# A nanobody against the Arf-GAP domain, substitution by substitution

The target is the Arf-GAP domain of Arf-GAP with GTPase, ANK repeat and PH domain-containing protein 1, from Xenopus laevis.

Target sequence: ALALQSIRNLPGNSHCVDCDAQSPDWASLNLGALMCIECSGIHRNLGTHLSRVRSLDLDDWPPELIKVMSAIGNELANSVWEGSSQGHVKPCSESPREEKERWIRAKYEQRLFLSPLPCRD

Starting nanobody (numbered sequentially, not by an antibody scheme): EVKLVESGGGLVQPGGSLRLSCAASGFTIKDYFVGWYRQTPGKQRDLVADITDEGNTLYGDSVKGRFTISRDNTKNTVYLQMNSLKPEDTAVYYCAAISVVNGGLKYWGQGTQVTVSS

Here is the predicted structure of the unmutated complex.
Amino acid sequence: ALALQSIRNLPGNSHCVDCDAQSPDWASLNLGALMCIECSGIHRNLGTHLSRVRSLDLDDWPPELIKVMSAIGNELANSVWEGSSQGHVKPCSESPREEKERWIRAKYEQRLFLSPLPCRD
Amino acid sequence: EVKLVESGGGLVQPGGSLRLSCAASGFTIKDYFVGWYRQTPGKQRDLVADITDEGNTLYGDSVKGRFTISRDNTKNTVYLQMNSLKPEDTAVYYCAAISVVNGGLKYWGQGTQVTVSS
């Protein structure tokens, strides 16, 4: 209980990583990020190699997964994944699902918005 | 008044099949994600499969390719077809639903026992 609340309290985790909807309750283990239920549904289309979805409310959480989520958070994740919008408009919580899907696929499948990484090729 | 009722559990031999049903009453599943979770004594609950309101599915690694989740909104029911069952699939299987439109509203069933033993 306290460990899960600490995840929710990480910088950026009060809002969905992809659309800024309040109080996200779904996690992506690969990204270390929290997202709203609608965006979590879209992430399932990315495949588990890109986004492995888990519910904070419905799933039990072993300590090793809590550690993974505690290490990142939405602010840090987006410092990497949303370095530049490349002319795309980020959706808000009220945006149509189709717009959220276009953004999410561009972001994670196409890696269109990445900041320059410190590692070489 | 509002509930999810699981059915279809039982004893089956390795390699066998079962079909679980999760019937909702008191609400419609149309705007819900519905999933199956399982738990063995002393272990944490694991996601088996879930299906979104739009039909997108997610499977746990240990069941992918063997289990199929589906929904029938006209019967207000979600199904889990379990093929090629193994002893490690033995668990209590729970159905859970969470609202897409009222995001915190969730329901759990009482669970149904699945036992895979020779």

All structures and changes in binding described here are computed rather than measured.

## CDR1 and CDR2 against the target helices

The first mutant of the nanobody is F33->D + E54->D, and its predicted affinity decreases sharply. In the starting design, binder F33 in CDR1 lies against target W26, I37, G41 and R44, while binder E54 in CDR2 forms a salt bridge with target R97. The mutant cannot be placed reliably, so its contacts are unknown. Putting a charge against tryptophan and isoleucine is a plausible cost, as is shortening the acid that reaches the arginine. The starting design remains the template, the best design so far and the one on which the next mutant is built.

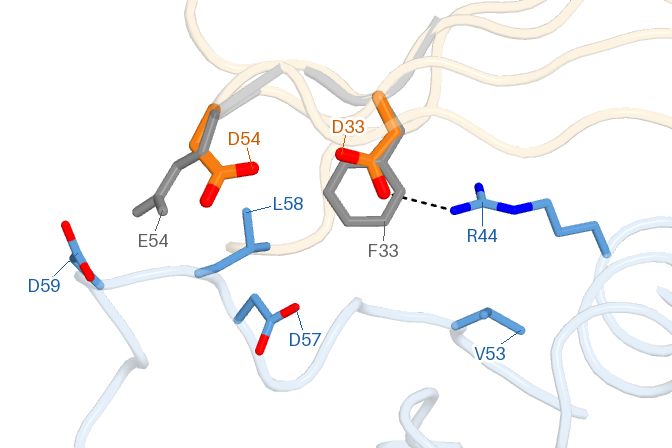
F33->D + E54->D with the old binder laid onto the new pose, showing old side chains in gray, new ones in orange and target R44, V53, D57, L58 and D59 in blue. Throughout, dashed lines are the polar contacts of just the one model drawn; a bond that most other predictions lack is treated as absent in the text.

F33->Y + T52->S is predicted to impair binding severely. Tyrosine adds a hydroxyl to a ring already surrounded by target residues, and serine removes a methyl group from binder T52, which rests on target R44. Both look conservative, but without a dependable model of the complex neither can be singled out.

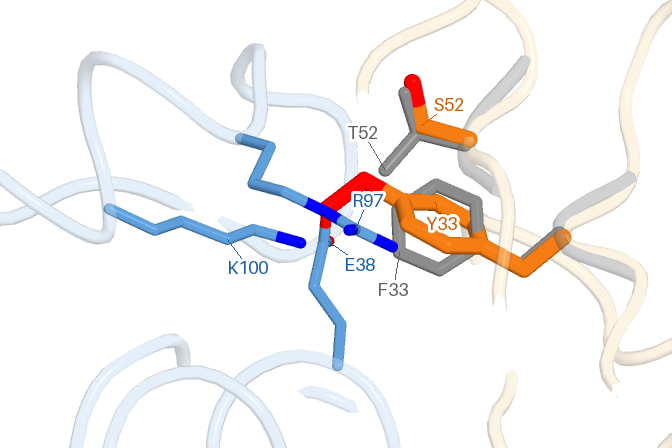
F33->Y + T52->S, with the old binder overlaid on the new pose and target E38, R97 and K100 drawn.

With N56->S + L58->M + S99->N, computed binding goes down. In the template, binder N56 hydrogen bonds to target N45, binder L58 leans on target R44, and binder S99 only grazes target I37. The mutant's position on the target is uncertain, leaving the loss unexplained.

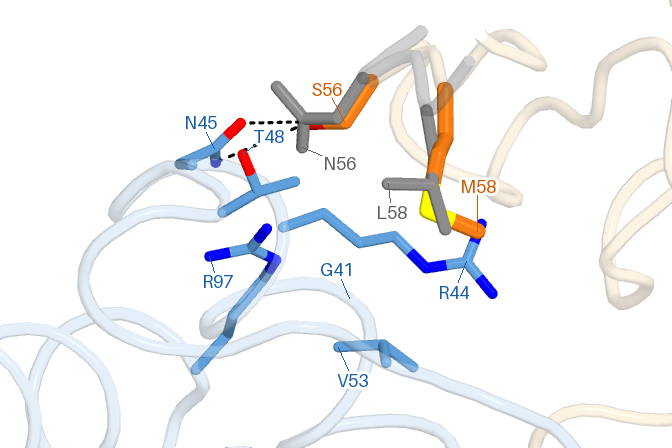
N56->S + L58->M near target G41, R44, N45, T48, V53 and R97.

For F33->L + N56->S + V101->K, predicted binding is improved. Binder L33 keeps the hydrophobic contact with target W26 and I37 while giving up G41 and R44. Binder S56 preserves the hydrogen bond to target N45 and now touches R44, and the binder's framework Y37 gains a hydrogen bond to target D59. Binder residue 101 has no lasting contact before or after. Leucine appears sufficient for the hydrophobic patch, though the credit belongs to the set. All three substitutions enter the template.

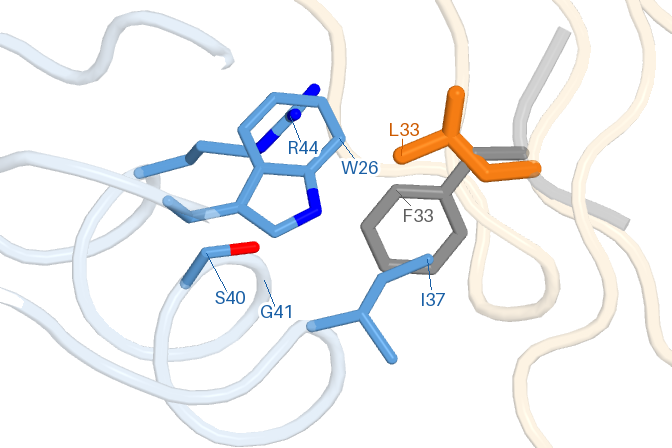
F33->L beside target W26, I37, S40, G41 and R44.

Predicted affinity decreases with L33->V + S56->Q. The shorter valine still reaches target I37 but misses W26, and the glutamine lies on target G41 and R44 without bonding to N45. The salt bridge from binder D61 to target R52 also disappears. Binder K106 picks up contacts with target D57 and L58, apparently too little to compensate.

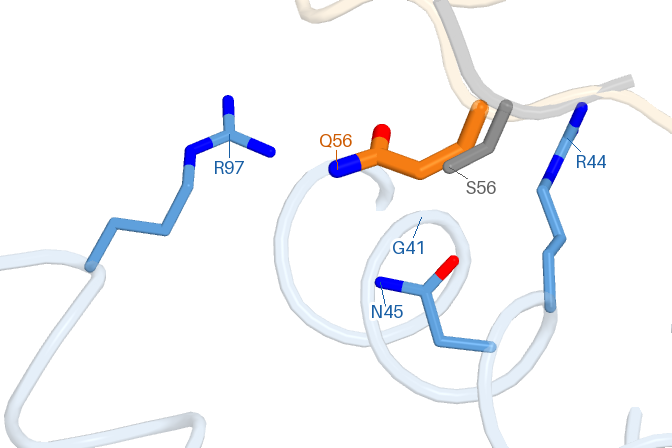
S56->Q among target G41, R44, N45 and R97.

S56->N + L58->I + S99->D sends computed binding far down. The template's S56 and L58 both touch target R44, with the leucine also reaching target V53. No trustworthy arrangement emerges for the mutant. A branched isoleucine may fit poorly, or aspartate may be unwelcome near target I37, but these are guesses.

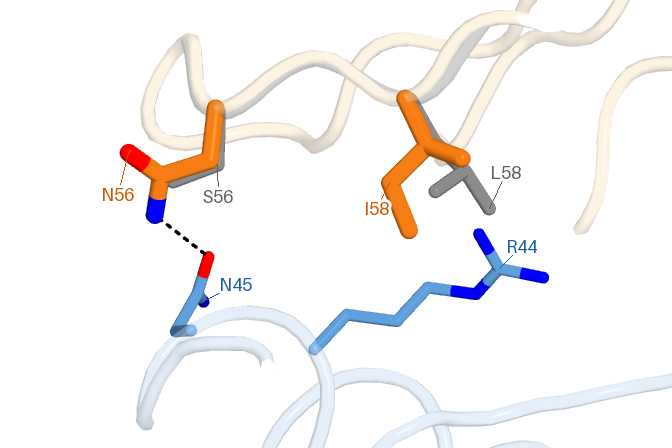
S56->N + L58->I near target R44 and N45, with the old binder superimposed on the new pose.

## CDR2 around target R44 and R97

Predicted binding is slightly reduced by E54->Q + S56->T + V100->N. Neutral Q54 loses the salt bridge to target R97, and N100 retains only a glancing contact with target I37, where valine had packed. Binder T56 hydrogen bonds to target R97 in place of N45, and binder N102 engages target Q22. These new contacts may cushion the losses.

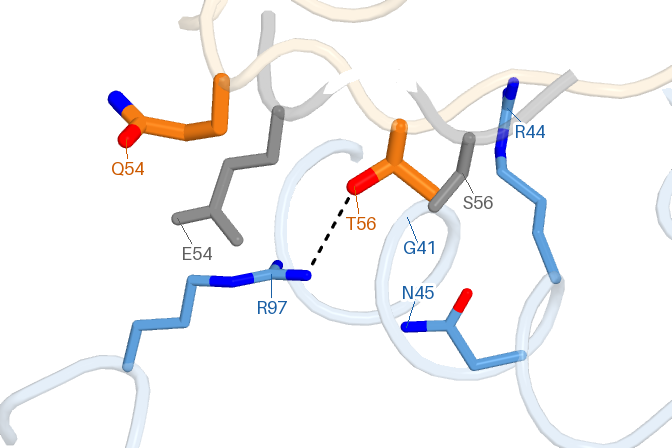
S56->T + E54->Q with target G41, R44, N45 and R97.

With E54->Y + L58->Q, predicted affinity increases greatly. Binder Y54 gives up the salt bridge too, but lies against target G41 and R97 and hydrogen bonds to the backbone of E38 and I42. Binder Q58 keeps leucine's contact with target R44 and adds a hydrogen bond to the V53 backbone, while binder K106 gains one to the backbone of target D57. Each new side chain combines packing with a polar group that reaches the main chain, a likely reason for the gain, although their shares cannot be separated. Both are carried forward.

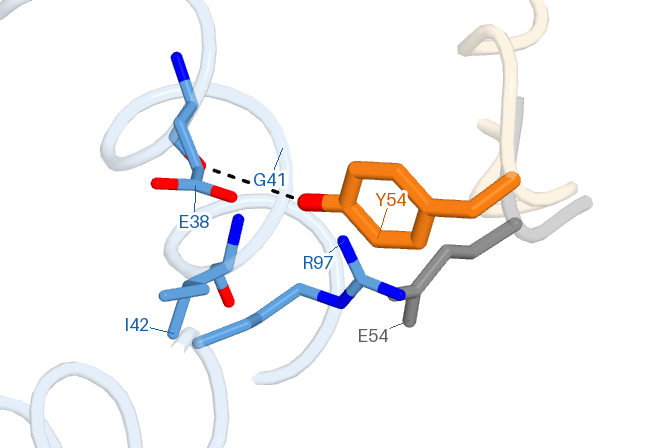
E54->Y alongside target E38, G41, I42 and R97.

L33->F + Q58->R leaves predicted binding essentially unchanged. Phenylalanine covers target W26 and I37 as leucine does. Arginine trades the bond to the target V53 backbone for a salt bridge with D59, but brings its positive charge close to target R44, and binder Y37 loses its own hold on D59. Gains and losses seem to cancel, and the template stays.

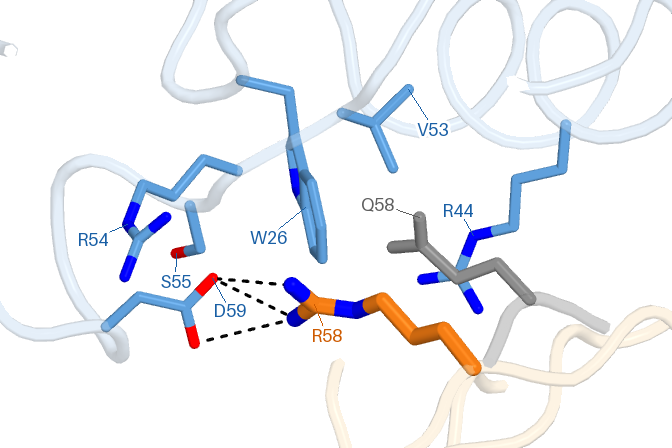
Q58->R amid target W26, R44, V53, R54, S55 and D59.

## The interface rim and the strand at target V53

Computed binding holds about level with K30->S + G103->S. Binder position 30 has no persistent partner either way, and S103 merely brushes target D25 and D57. Binder Y54 shifts its contacts, gaining a hydrogen bond to target E38 while losing G41 and I42. Neither substitution is adopted here.

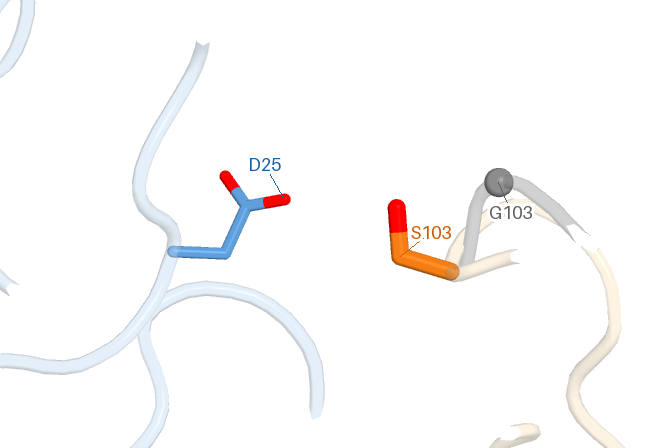
G103->S near target D25.

T28->S + Q58->M is predicted to impair binding. Binder residue 28 makes no stable contact in either form. Methionine lies against target R44 and V53, but lacks the amide with which glutamine bonds to the V53 backbone. That loss is a reasonable suspect, along with lost packing elsewhere, including binder S56 on target R44.

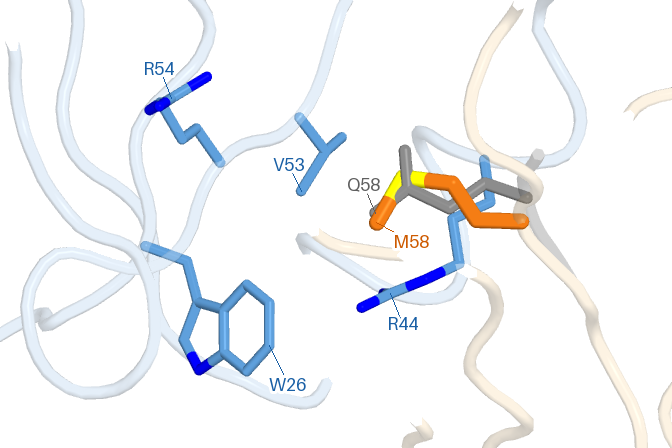
Q58->M with target W26, R44, V53 and R54.

For Q58->M + G103->S, predicted binding is probably reduced, though the result is less certain. Binder S103 only skims target S23 and D25. Methionine again replaces the backbone hydrogen bond with packing alone, and binder Y37 loses its bond to target D59.

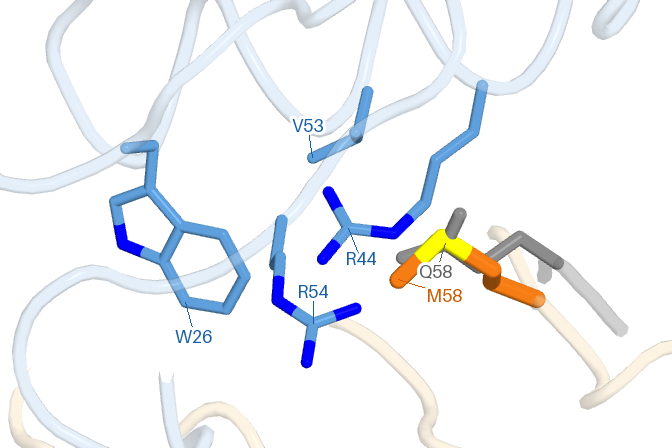
Q58->M beside target V53, with W26, R44 and R54 also drawn.

Computed binding drops steeply with T52->L + Q58->D. The larger L52 extends from target R44 to I37 and G41, while binder Y54 loses G41, which suggests crowding. Binder D58 touches target R44 but forms neither a salt bridge with it nor the bond to V53, perhaps because it is too short. Placing an acid beside an arginine does not guarantee that they pair.

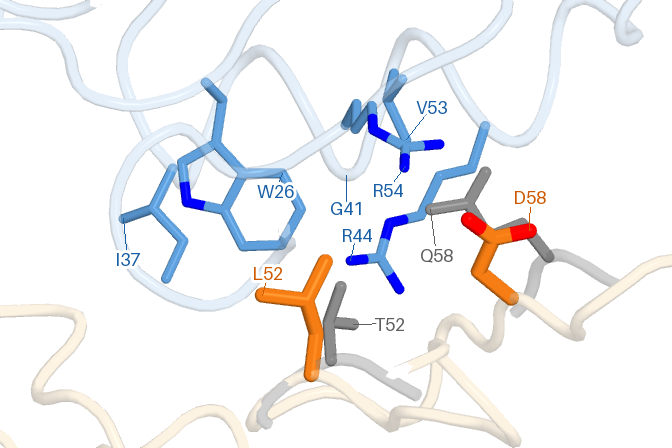
T52->L + Q58->D facing target W26, I37, G41, R44, V53 and R54.

Predicted affinity scarcely moves with D31->N + G104->K. Binder residue 31 remains without a regular partner. K104 forms salt bridges with target D25 and D57 where glycine had no steady contact, but it also approaches the positive target R8. Repulsion and the cost of stripping water from charged groups may offset the attraction. The template is retained.

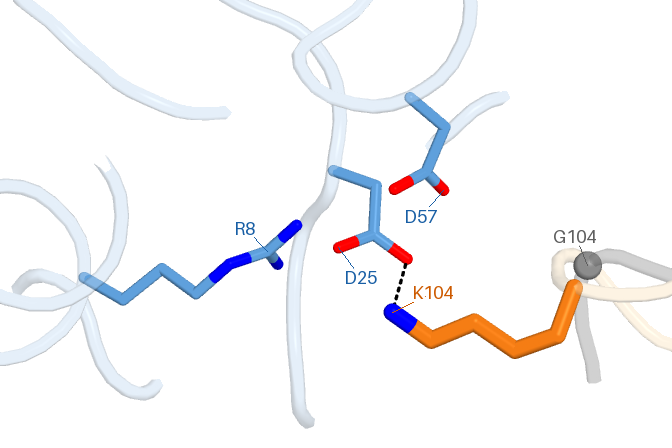
G104->K with target R8, D25 and D57.

With D31->N + Q58->M, computed binding goes down. Binder N31 again has no lasting contact, M58 forfeits the bond to target V53, and binder Y37 loses target D59. Methionine has now fared poorly beside several different peripheral substitutions, which points to glutamine as the better fit in this template.

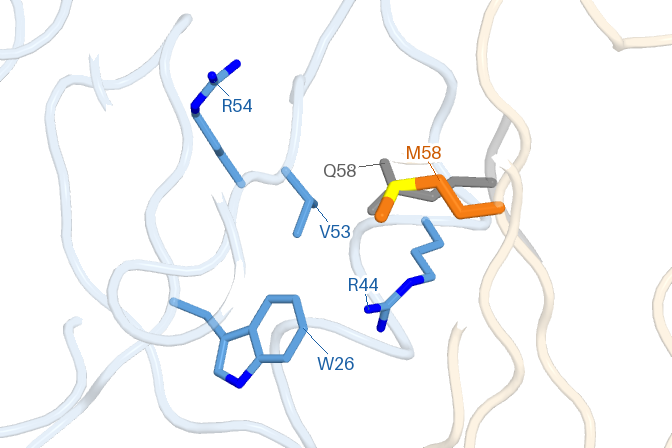
Q58->M shown against target W26, R44, V53 and R54.

## Packing near target N45 and L58

S56->V + G103->S is predicted to improve binding. In the current template, binder S56 touches only target R44, whereas valine packs against both R44 and N45. Binder S103 makes faint contact with target D25, and binder Y54 lets go of target G41 and I42. Since G103->S brought no evident gain in earlier pairings, valine's added packing is the likelier cause, though it is never tested alone. This mutant becomes the template.

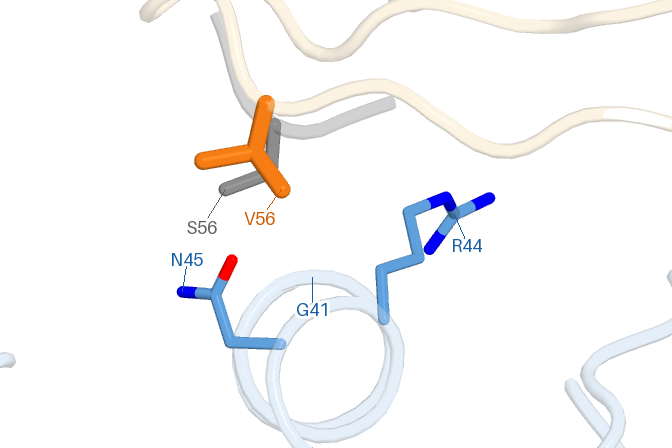
S56->V next to target G41, R44 and N45.

Predicted affinity decreases greatly with Q58->K + I98->L. Lysine loses the bond to the target V53 backbone and puts a positive charge near R44, without the salt bridge to target D59 that arginine made. Binder L98 spreads from target L58 onto W26 and I37, but the binder's framework loses the contact of L47 with target R54 and the salt bridge of D61 with target R52. Uncompensated repulsion, altered CDR3 packing or both could be responsible.

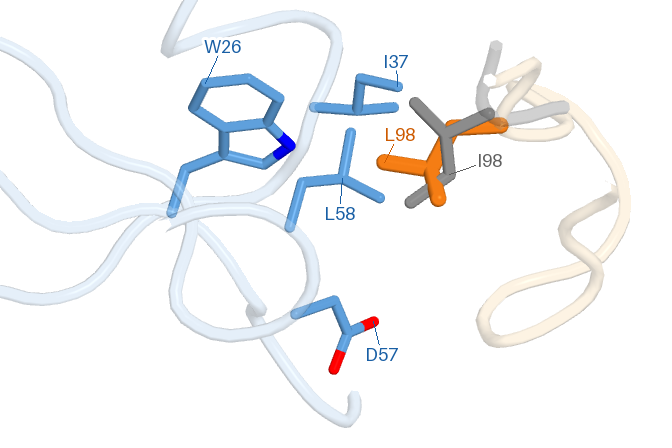
I98->L among target W26, I37, D57 and L58.

After V56->N + Q58->M + S99->G, predicted binding is about the same. Binder N56 keeps the contact with target R44 and hydrogen bonds to N45 and the G41 backbone, while binder Y54 regains bonds to the backbone of target E38 and I42. These may balance methionine's missing bond to target V53. Binder G99, like the serine it replaces, hardly meets target I37. The template is kept.

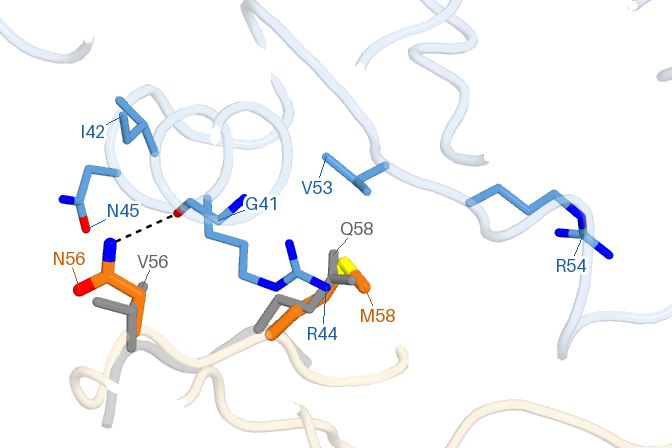
V56->N + Q58->M with target G41, I42, R44, N45, V53 and R54.

## The interface as a whole

The best design overall carries F33->L + E54->Y + N56->V + L58->Q + V101->K + G103->S relative to the start. Its predicted binding is greatly improved, and its interface is modelled with confidence.

Its sequence: EVKLVESGGGLVQPGGSLRLSCAASGFTIKDYLVGWYRQTPGKQRDLVADITDYGVTQYGDSVKGRFTISRDNTKNTVYLQMNSLKPEDTAVYYCAAISVKNSGLKYWGQGTQVTVSS

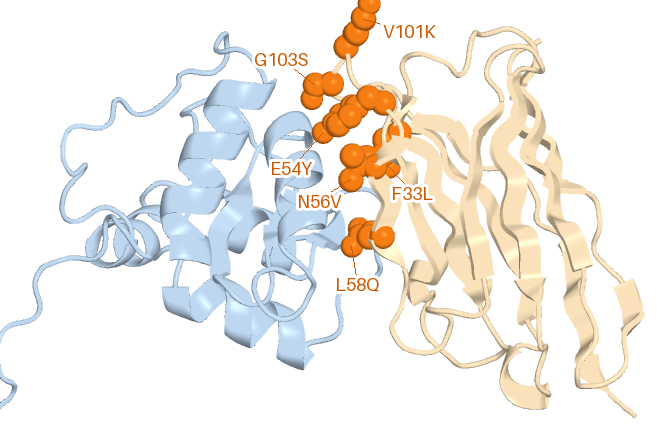
The whole final complex, with the target pale blue, the binder pale orange and side chains that differ from the start as orange spheres.

The predictions favor a binder that surrounds target R44, with a salt bridge from D50 and packing from T52, V56 and Q58. At binder position 58 they favor glutamine, which is neutral and can reach the target V53 backbone. At 56, compact valine suits the surface of target R44 and N45, although serine and asparagine are tolerated in some combinations. At 54 they favor tyrosine against target R97, and at 33 a hydrophobic side chain, leucine or phenylalanine, that spans target W26 and I37.

The favored design also keeps its framework contacts. Binder Y37 and W108 join CDR3 residues A96 and I98 around target L58. Binder Y37 also hydrogen bonds to target D59, binder R45 pairs with target D60, and binder D61 pairs with target R52.

The predictions disfavor combinations with aspartate, tyrosine or valine at binder position 33, a replacement for T52, or aspartate, lysine, isoleucine and usually methionine at 58. Each warning comes from mutants with several substitutions, so it is provisional for any one residue. Extra salt bridges at the rim bring no clear computed gain, and the predictions lean instead toward well-fitted packing combined with hydrogen bonds to the target backbone.